# Antibody substitutions against a Gfo/Idh/MocA family protein

The target is a Gfo/Idh/MocA family protein from Tetragenococcus koreensis.

Target sequence: MRNYQWGIIGTGDIAHQFVSQFKNNQSSISGVAARNFEKTKAFAQEYSIPSAYETVEELLDNPEIDMVYVAVPNNIHHYYITKSLQKGKHVLCGMCQIF

Starting Fv, with heavy (HC) and light (LC) chains each numbered sequentially: VH: EVQLQESGPSLVKPSQTLSLTCSVTGDSVTSGHSSWIRKFPGNKLEYMGYIDDEGDTYYHPSLKSRISITRDTSKNQYYLQLNSVTTEDTATYYCARYPLKYWGQGTSVTVSS VL: DIVLTQSPATLSVTPGDSVSLSCRASQSIVRYLHWYQQKSHESPRLLIKYASQLASGIPSRFSGSGSGTDFTLSINSVETEDFGMYFCQQSWEKPKTFGGGTKLEIK

Backbone model:
Amino acid sequence: MRNYQWGIIGTGDIAHQFVSQFKNNQSSISGVAARNFEKTKAFAQEYSIPSAYETVEELLDNPEIDMVYVAVPNNIHHYYITKSLQKGKHVLCGMCQIF
Amino acid sequence: EVQLQESGPSLVKPSQTLSLTCSVTGDSVTSGHSSWIRKFPGNKLEYMGYIDDEGDTYYHPSLKSRISITRDTSKNQYYLQLNSVTTEDTATYYCARYPLKYWGQGTSVTVSS
Amino acid sequence: DIVLTQSPATLSVTPGDSVSLSCRASQSIVRYLHWYQQKSHESPRLLIKYASQLASGIPSRFSGSGSGTDFTLSINSVETEDFGMYFCQQSWEKPKTFGGGTKLEIK
């Protein structure tokens, strides 16, 4: 039985909070994607995340990723939540608020 | 299924502008990266640049002064414009997306007087 | 610019043979190395991404390995449809660059 694998969408403060507090021996973080690839690579290196994806679509296309943490601002999080659900991922949203 | 198709002239005269269109079906042109790649005679490939999901562009530094990549979301197309062409721009031009999961069939462009 | 050097330039093999193709980067690109196949009169096809991740729809006889500067594409039991050109490409730093290619041909 394999660990649940998380993908992170976004590299802002909420993403840092989630990843830095991640303590789960039944789960691992295997990928991250965000708009700025240089920042995404730095984020992956900081937290020892195996893969920084150049696009969110590449992250979502990985069948080994089970769960996605959406850590982007409200004005774009609906798009990424919808895309993640369409790819069969469980979704947790770190910045789900109206306005 | 995602499909890409290049269209445009096959012959362009030196100093003119090369204009190519990539028509996209099966996905939105605003999803992922939309790129242009060219293959020179002799099998050398060059990553020319891309336009991302928010409309921001990246261009190869050697082309930066004369390249433009744009898109039209209502037609679900994106475009390459290469100004001031020379015979050294003779190549097969490909559109590719995702960044490079989906490829068009390629279009051969000759720059000749 | 990061230079990718592919070797050998040409590999001549019989179907059923297993082969390895090399791609060496001029500086570390971590695992940001991708492999493509291009057969005659066809567009490139993505085989391997991020050094070792098999692209969707690609047969399991293809595999990738390596990190840093040295990368390998392996084909176990080459089939007749596998002959053609193979290119590596890096996405670690801009400009993104391709290797010069390896031609896999029938002996």
């Amino acid at each position: 039985m394999r660990n649940y694998q998380w993908g992170i969408i976004g590299t802002g403060d909420i993403a840092h909070q989630f990843v830095s507090q991640f303590k789960n021996n039944q789960s691992s973080i295997s990928g991250v994607a965000a708009r700025n690839f240089e920042k995404t690579k730095a984020f992956a290196q900081e937290y020892s995340i195996p893969s920084a994806y150049e696009t969110v679509e590449e992250l979502l296309d990985n069948p080994e990723i089970d769960m996605v943490y959406v850590a982007v601002p409200n004005n774009i999080h609906h798009y990424y939540i919808t895309k993640s659900l369409q790819k069969g991922k469980h979704v947790l949203c770190g910045m789900c608020q109206i306005f | 299924e995602v499909q890409l198709q290049e269209s445009g002239p096959s012959l362009v005269k030196p100093s003119q502008t090369l204009s190519l269109t990539c028509s996209v079906t099966g996905d939105s042109v605003t999803s992922g990266h939309s790129s242009w790649i060219r293959k020179f005679p002799g099998n050398k490939l060059e990553y020319m640049g891309y336009i991302d999901d928010e409309g921001d562009t990246y261009y190869h530094p050697s082309l930066k002064s004369r390249i433009s990549i744009t898109r039209d979301t209502s037609k679900n197309q994106y475009y390459l414009q290469l100004n001031s062409v020379t015979t050294e721009d003779t190549a097969t031009y490909y559109c590719a997306r995702y960044p490079l999961k989906y490829w068009g069939q390629g279009t051969s462009v000759t720059v000749s007087s | 610019d990061i230079v990718l050097t592919q070797s050998p330039a040409t590999l001549s093999v019989t179907p059923g043979d297993s082969v390895s193709l090399s791609c060496r980067a001029s500086q570390s690109i971590v695992r940001y190395l991708h492999w493509y196949q291009q057969k005659s009169h066809e567009s490139p096809r993505l085989l391997i991404k991020y050094a070792s991740q098999l692209a969707s729809g690609i047969p399991s006889r293809f595999s990738g390995s390596g990190s840093g500067t040295d990368f390998t594409l392996s084909i176990n039991s080459v089939e007749t449809e596998d002959f053609g050109m193979y290119f590596c490409q890096q996405s670690w730093e801009k400009p993104k660059t391709f290797g010069g290619g390896t031609k896999l041909e029938i002996k």

All structures here are predictions, and the binding outcomes are computed from their interfaces rather than measured.

## Round 1: HC E54D

Problem: HC E54, in CDR-H2, packs against target R35 and forms a salt bridge with it. What does a shorter acid do?

Solution: Predicted affinity is about the same. Aspartate keeps both contacts, so either length appears to reach the arginine.

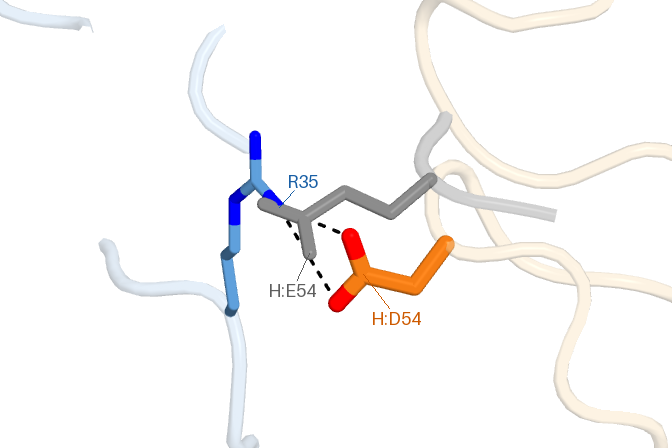
HC E54D beside target R35, with the old side chain gray, the new one orange and the target blue. The close-ups each come from a single predicted structure, whose polar contacts are dashed; only those that persist from model to model count as bonds in the text.

## Round 2: HC Y50F

Problem: HC Y50, in CDR-H2, only grazes target E54. Does removing its hydroxyl matter?

Solution: Predicted binding is essentially unchanged. Phenylalanine makes the same marginal contact, suggesting that the hydroxyl contributes little.

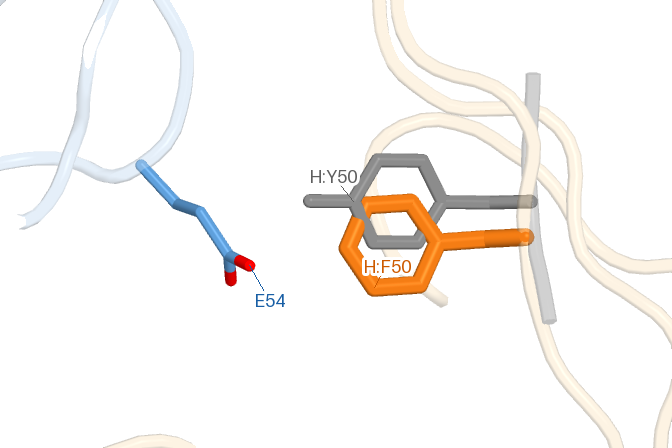
HC Y50F near target E54.

## Round 3: HC Y98E

Problem: HC Y98, in CDR-H3, packs on target E57, E58 and D61 and hydrogen-bonds with T55, E57 and D61. How does glutamate fare?

Solution: Predicted affinity holds steady. Glutamate keeps only the packing on target E57 and brings like charge near D61, while LC Y50 loses a backbone hydrogen bond to target E54. The contacts do not explain this tolerance.

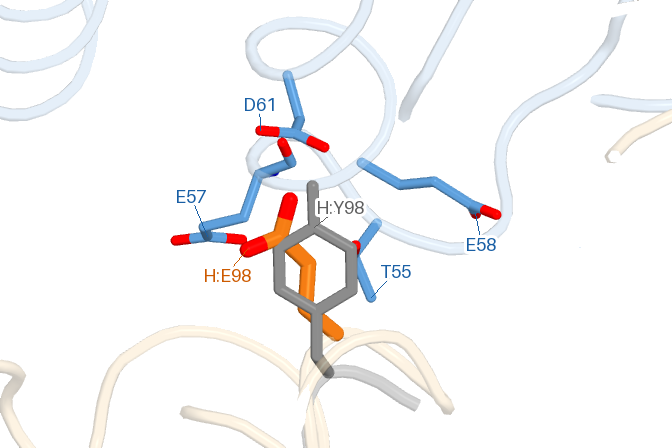
HC Y98E with target T55, E57, E58 and D61.

## Round 4: HC Y50Q

Problem: What if glutamine replaces HC Y50, the ring that brushes target E54?

Solution: The design is predicted to bind about as before. The contact stays faint, and HC Y98 loses its hydrogen bond to target T55. The ring seems dispensable here.

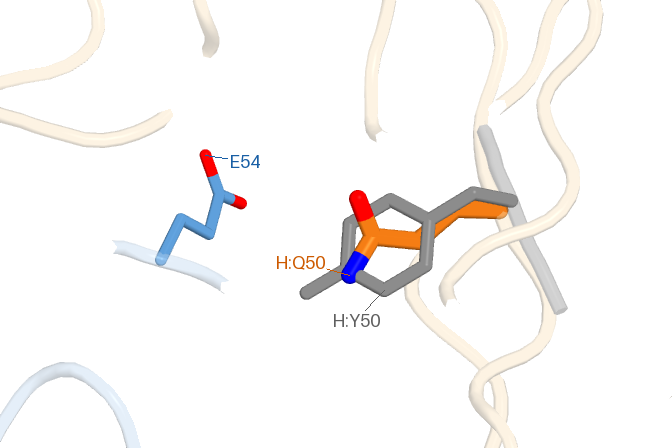
HC Y50Q near target E54.

## Round 5: LC R31N

Problem: LC R31, in CDR-L1, hydrogen-bonds to the backbone of target P50. What happens with a short, neutral amide?

Solution: Predicted affinity is similar, so the starting design remains the best design so far. Asparagine merely skims target P50 and S51, implying that the lost bond matters little.

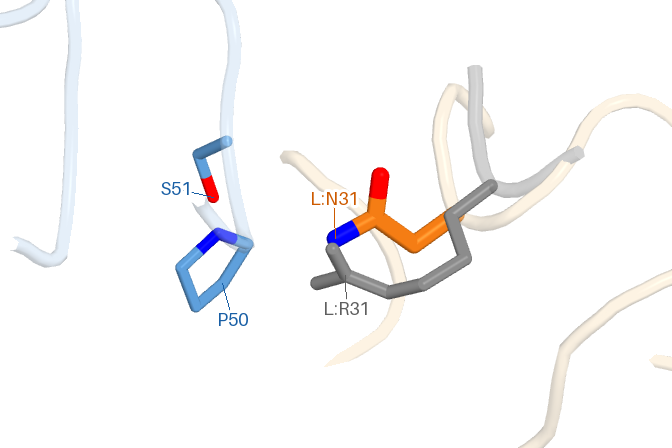
LC R31N with target P50 and S51.

## Round 6: HC E54D/LC Y32N

Problem: HC E54 pairs with target R35. LC Y32, in CDR-L1, packs on target F37, K41 and A52 and hydrogen-bonds to the A52 backbone. What follows from shrinking both?

Solution: Predicted affinity is much higher, and this becomes the best design so far. HC D54 keeps the salt bridge, and LC N32 keeps the backbone bond without the packing. LC E93 gains a salt bridge to target K41, though it also nears E38, and LC Q53 bonds to the target D61 backbone. HC S31 and Y98 lose some contacts.

Since HC E54D alone was neutral, LC Y32N probably drives the gain, perhaps by making room around target K41, but it is never tested alone.

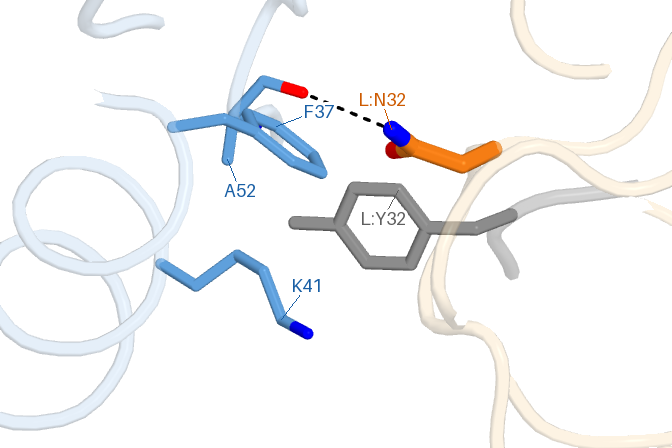
LC Y32N with target F37, K41 and A52.

## Round 7: LC S91F

Problem: LC S91, in CDR-L3, lies at the fringe of target F37 and E54. What does a large ring do there?

Solution: The variant is predicted to bind more weakly, despite a new salt bridge from HC D53 to target R35. Phenylalanine gains no real packing. Its bulk may fit poorly, though the contacts show no clear cause.

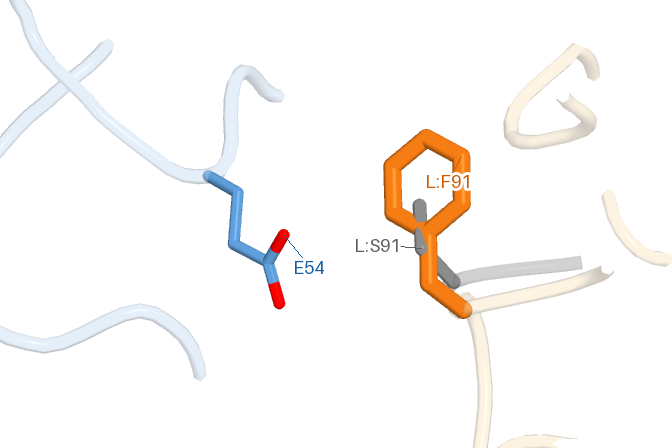
LC S91F near target E54.

## Round 8: HC D54N/LC R31Q

Problem: HC D54 forms a salt bridge with target R35, and LC R31 now rests on target P50. What if both lose their charge?

Solution: Predicted affinity stays level. HC N54 hydrogen-bonds to target R35, LC Q31 bonds to target S51, and HC K101 gains a salt bridge to target D61. Neutral polar groups seem adequate, although new contacts could mask a loss.

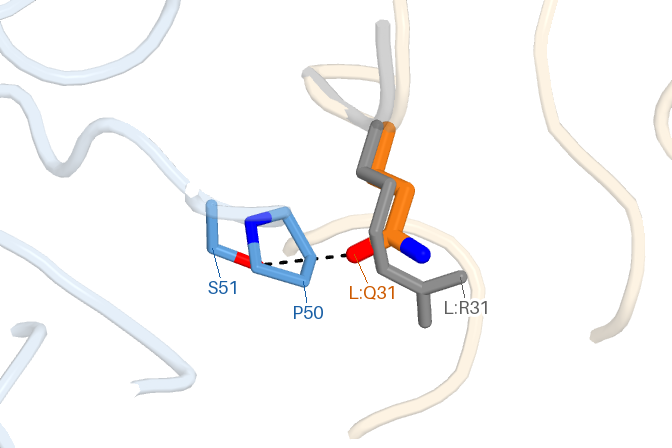
LC R31Q with target P50 and S51.

## Round 9: LC N32D/LC E93N

Problem: LC N32 bonds to the target A52 backbone. LC E93, in CDR-L3, pairs with target K41 and sits near E38. What does trading amide and acid do?

Solution: Predicted affinity is lower. LC D32 loses the backbone bond, LC N93 offers target K41 only a hydrogen bond, and LC Y50 loses its bond to the target E54 backbone. Aspartate lacks asparagine's side-chain donor, and asparagine cannot form a salt bridge, so either substitution could be responsible.

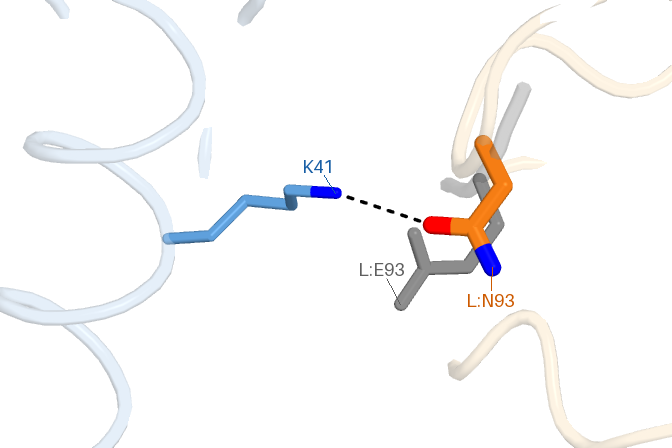
LC E93N beside target K41.

## Round 10: HC H33N/HC Y98N

Problem: HC H33, in CDR-H1, packs on target E54. HC Y98 packs on target E57 and hydrogen-bonds to D61. How do two asparagines compare?

Solution: Little changes in predicted binding. HC N33 hydrogen-bonds to target E54, while HC N98 hardly reaches target E57. The new bond may compensate, but round 3 also suggests that this tyrosine is replaceable.

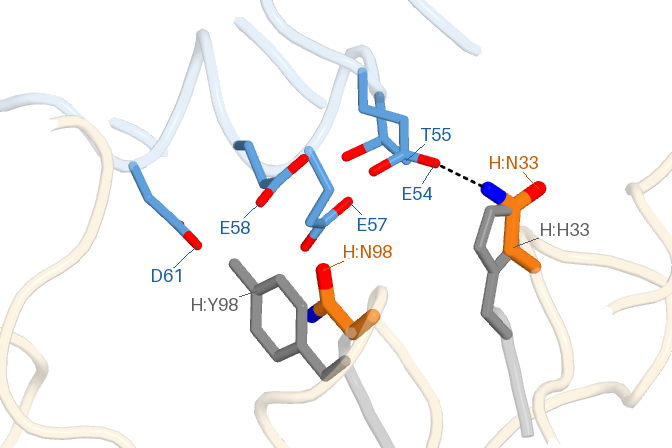
HC H33N/HC Y98N with target E54, T55, E57, E58 and D61.

## Round 11: LC Y50K/LC K96D

Problem: LC Y50, in CDR-L2, packs on target Y53 and E58 and hydrogen-bonds to E58 and the E54 backbone. LC K96, in CDR-L3, forms a salt bridge with target E54. What happens when both change?

Solution: Predicted affinity is far lower, and the complex cannot be modelled with confidence. Losing the ring and placing an acid near target E54 are both plausible causes, and this round cannot separate them.

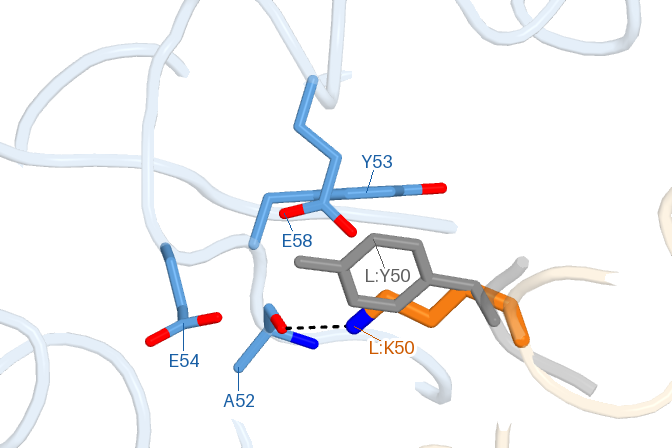
LC Y50K with target A52, Y53, E54 and E58.

## Round 12: LC K94N

Problem: LC K94, in CDR-L3, has no consistent contact with the target. Does asparagine make a difference?

Solution: Predicted affinity is comparable, and asparagine likewise stays out of contact. Other bonds reshuffle: LC K96 loses its salt bridge to target E54, while LC K49 gains one to target E58. The position itself appears peripheral.

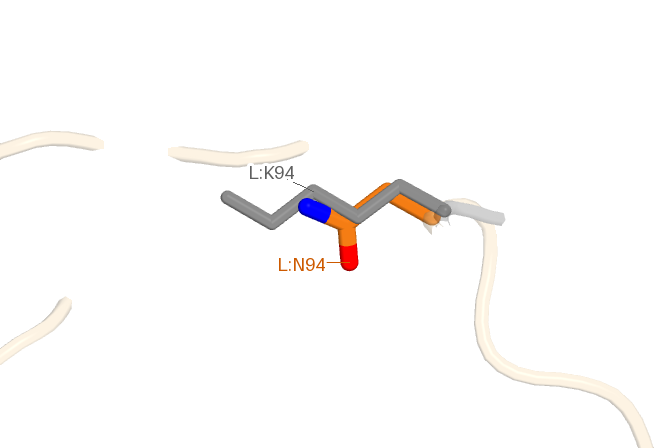
LC K94N, with no target residue close enough to draw.

## Round 13: LC Y50A

Problem: LC Y50 engages target Y53, E54 and E58. What does cutting it back to a methyl group do?

Solution: The design is predicted to bind more weakly. Alanine makes no lasting target contact, and this lone substitution indicates that the tyrosine's packing, hydrogen bonds or both support the interface.

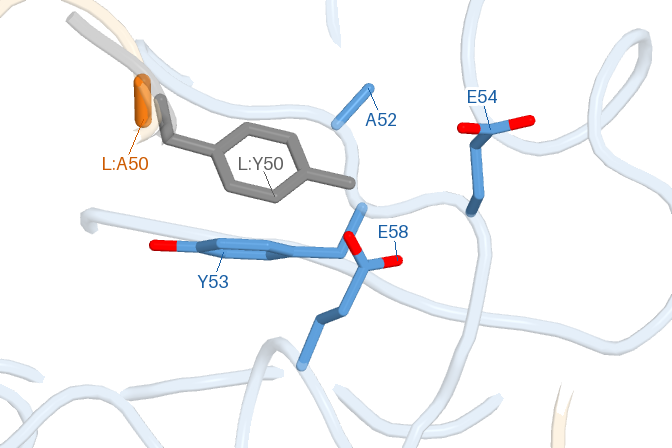
LC Y50A with target A52, Y53, E54 and E58.

## Round 14: HC D54E/LC Y50L

Problem: HC D54 pairs with target R35, and LC Y50 both packs and hydrogen-bonds around target Y53, E54 and E58. How do a longer acid and leucine fare?

Solution: Predicted affinity is lower. HC E54 keeps the salt bridge, but LC L50 retains only the packing on target Y53. The two acids were equivalent in round 1, so leucine, with no hydroxyl, is the likelier cause.

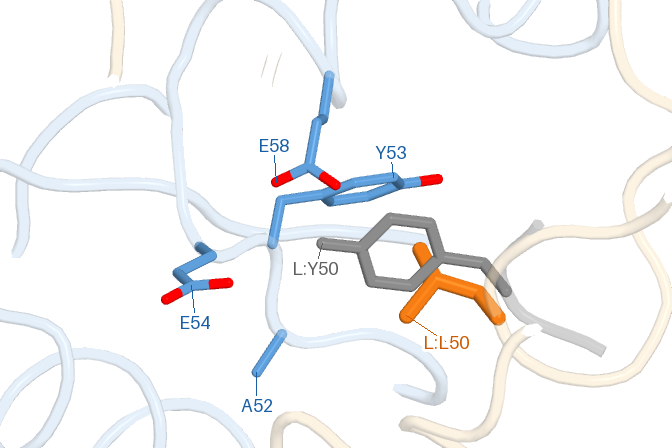
LC Y50L with target A52, Y53, E54 and E58.

## Round 15: LC K49R

Problem: LC K49, a framework residue just before CDR-L2, lightly touches target D61. What does arginine change?

Solution: The variant is predicted to bind more tightly and becomes the best design so far. Arginine itself only brushes target E58 and D61. However, HC K101 gains a salt bridge to target D61, HC Y98 packs on target E58, and LC Q53 switches its hydrogen bond from target D61 to Y53. Arginine's broader charged group may suit this acidic patch, but the same neighboring shifts brought no gain in round 8, so the cause is uncertain.

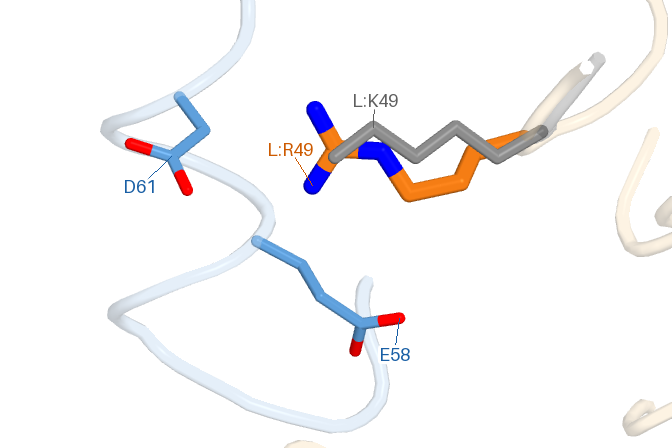
LC K49R with target E58 and D61.

## Round 16: LC R49K/LC Y50L

Problem: LC R49 borders target E58 and D61, while LC Y50 contacts target Y53, E54 and E58. What do lysine and leucine do together?

Solution: Predicted affinity is much lower. LC K49 forms a salt bridge with target D61, but LC L50 again packs only on target Y53. The drop probably combines undoing round 15 with losing the tyrosine.

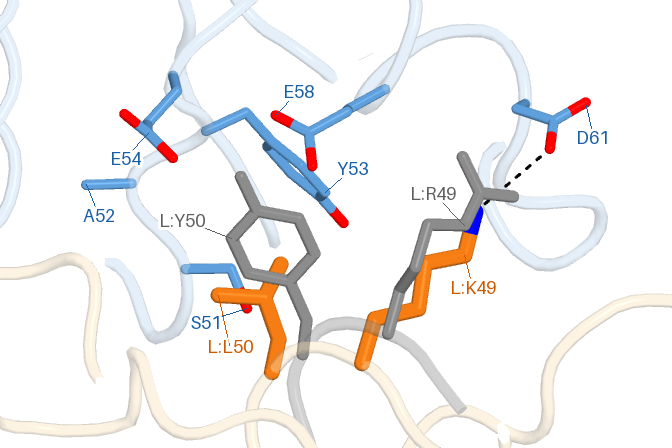
LC R49K/LC Y50L with target S51, A52, Y53, E54, E58 and D61.

## The final design

The best design overall comes from round 15 and carries HC E54D/LC Y32N/LC K49R. Its interface is confidently modelled, and its predicted affinity is much higher than that of the starting design.

Final sequence: VH: EVQLQESGPSLVKPSQTLSLTCSVTGDSVTSGHSSWIRKFPGNKLEYMGYIDDDGDTYYHPSLKSRISITRDTSKNQYYLQLNSVTTEDTATYYCARYPLKYWGQGTSVTVSS VL: DIVLTQSPATLSVTPGDSVSLSCRASQSIVRNLHWYQQKSHESPRLLIRYASQLASGIPSRFSGSGSGTDFTLSINSVETEDFGMYFCQQSWEKPKTFGGGTKLEIK

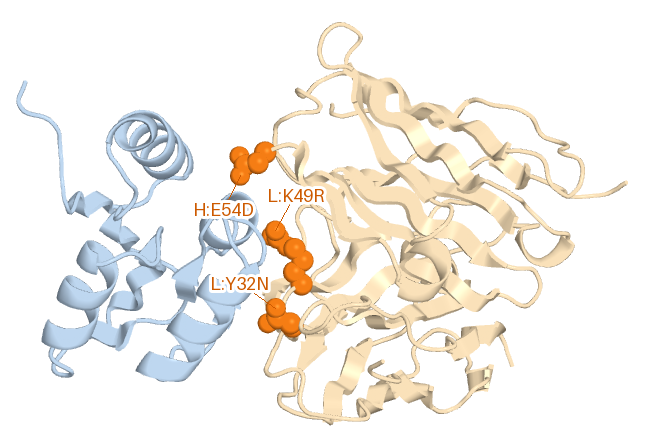
The final complex, with the target pale blue, the binder pale orange and side chains that differ from the start as orange spheres.

## What this target wants

The predictions favor tyrosine at LC 50, packing on target Y53 and E58 while hydrogen-bonding to E54 and E58. They favor arginine over lysine at LC 49, beside the acidic E58 and D61. Near target A52 and K41, the preferred combination is a small amide at LC 32 and an acid at LC 93.

LC K96 and HC K101 supply positive partners for target E54 and D61, and LC W92 packs on target K41, though none is tested alone. Facing target R35, HC 54 accepts either acid and apparently an amide. HC 50, HC 98, LC 31 and LC 94 tolerate the substitutions tried.

The predictions argue against replacing LC Y50, putting a bulky ring at LC 91, or swapping amide and acid at LC 32 and 93. An acid at LC 96 is also suspect, although its effect is never isolated.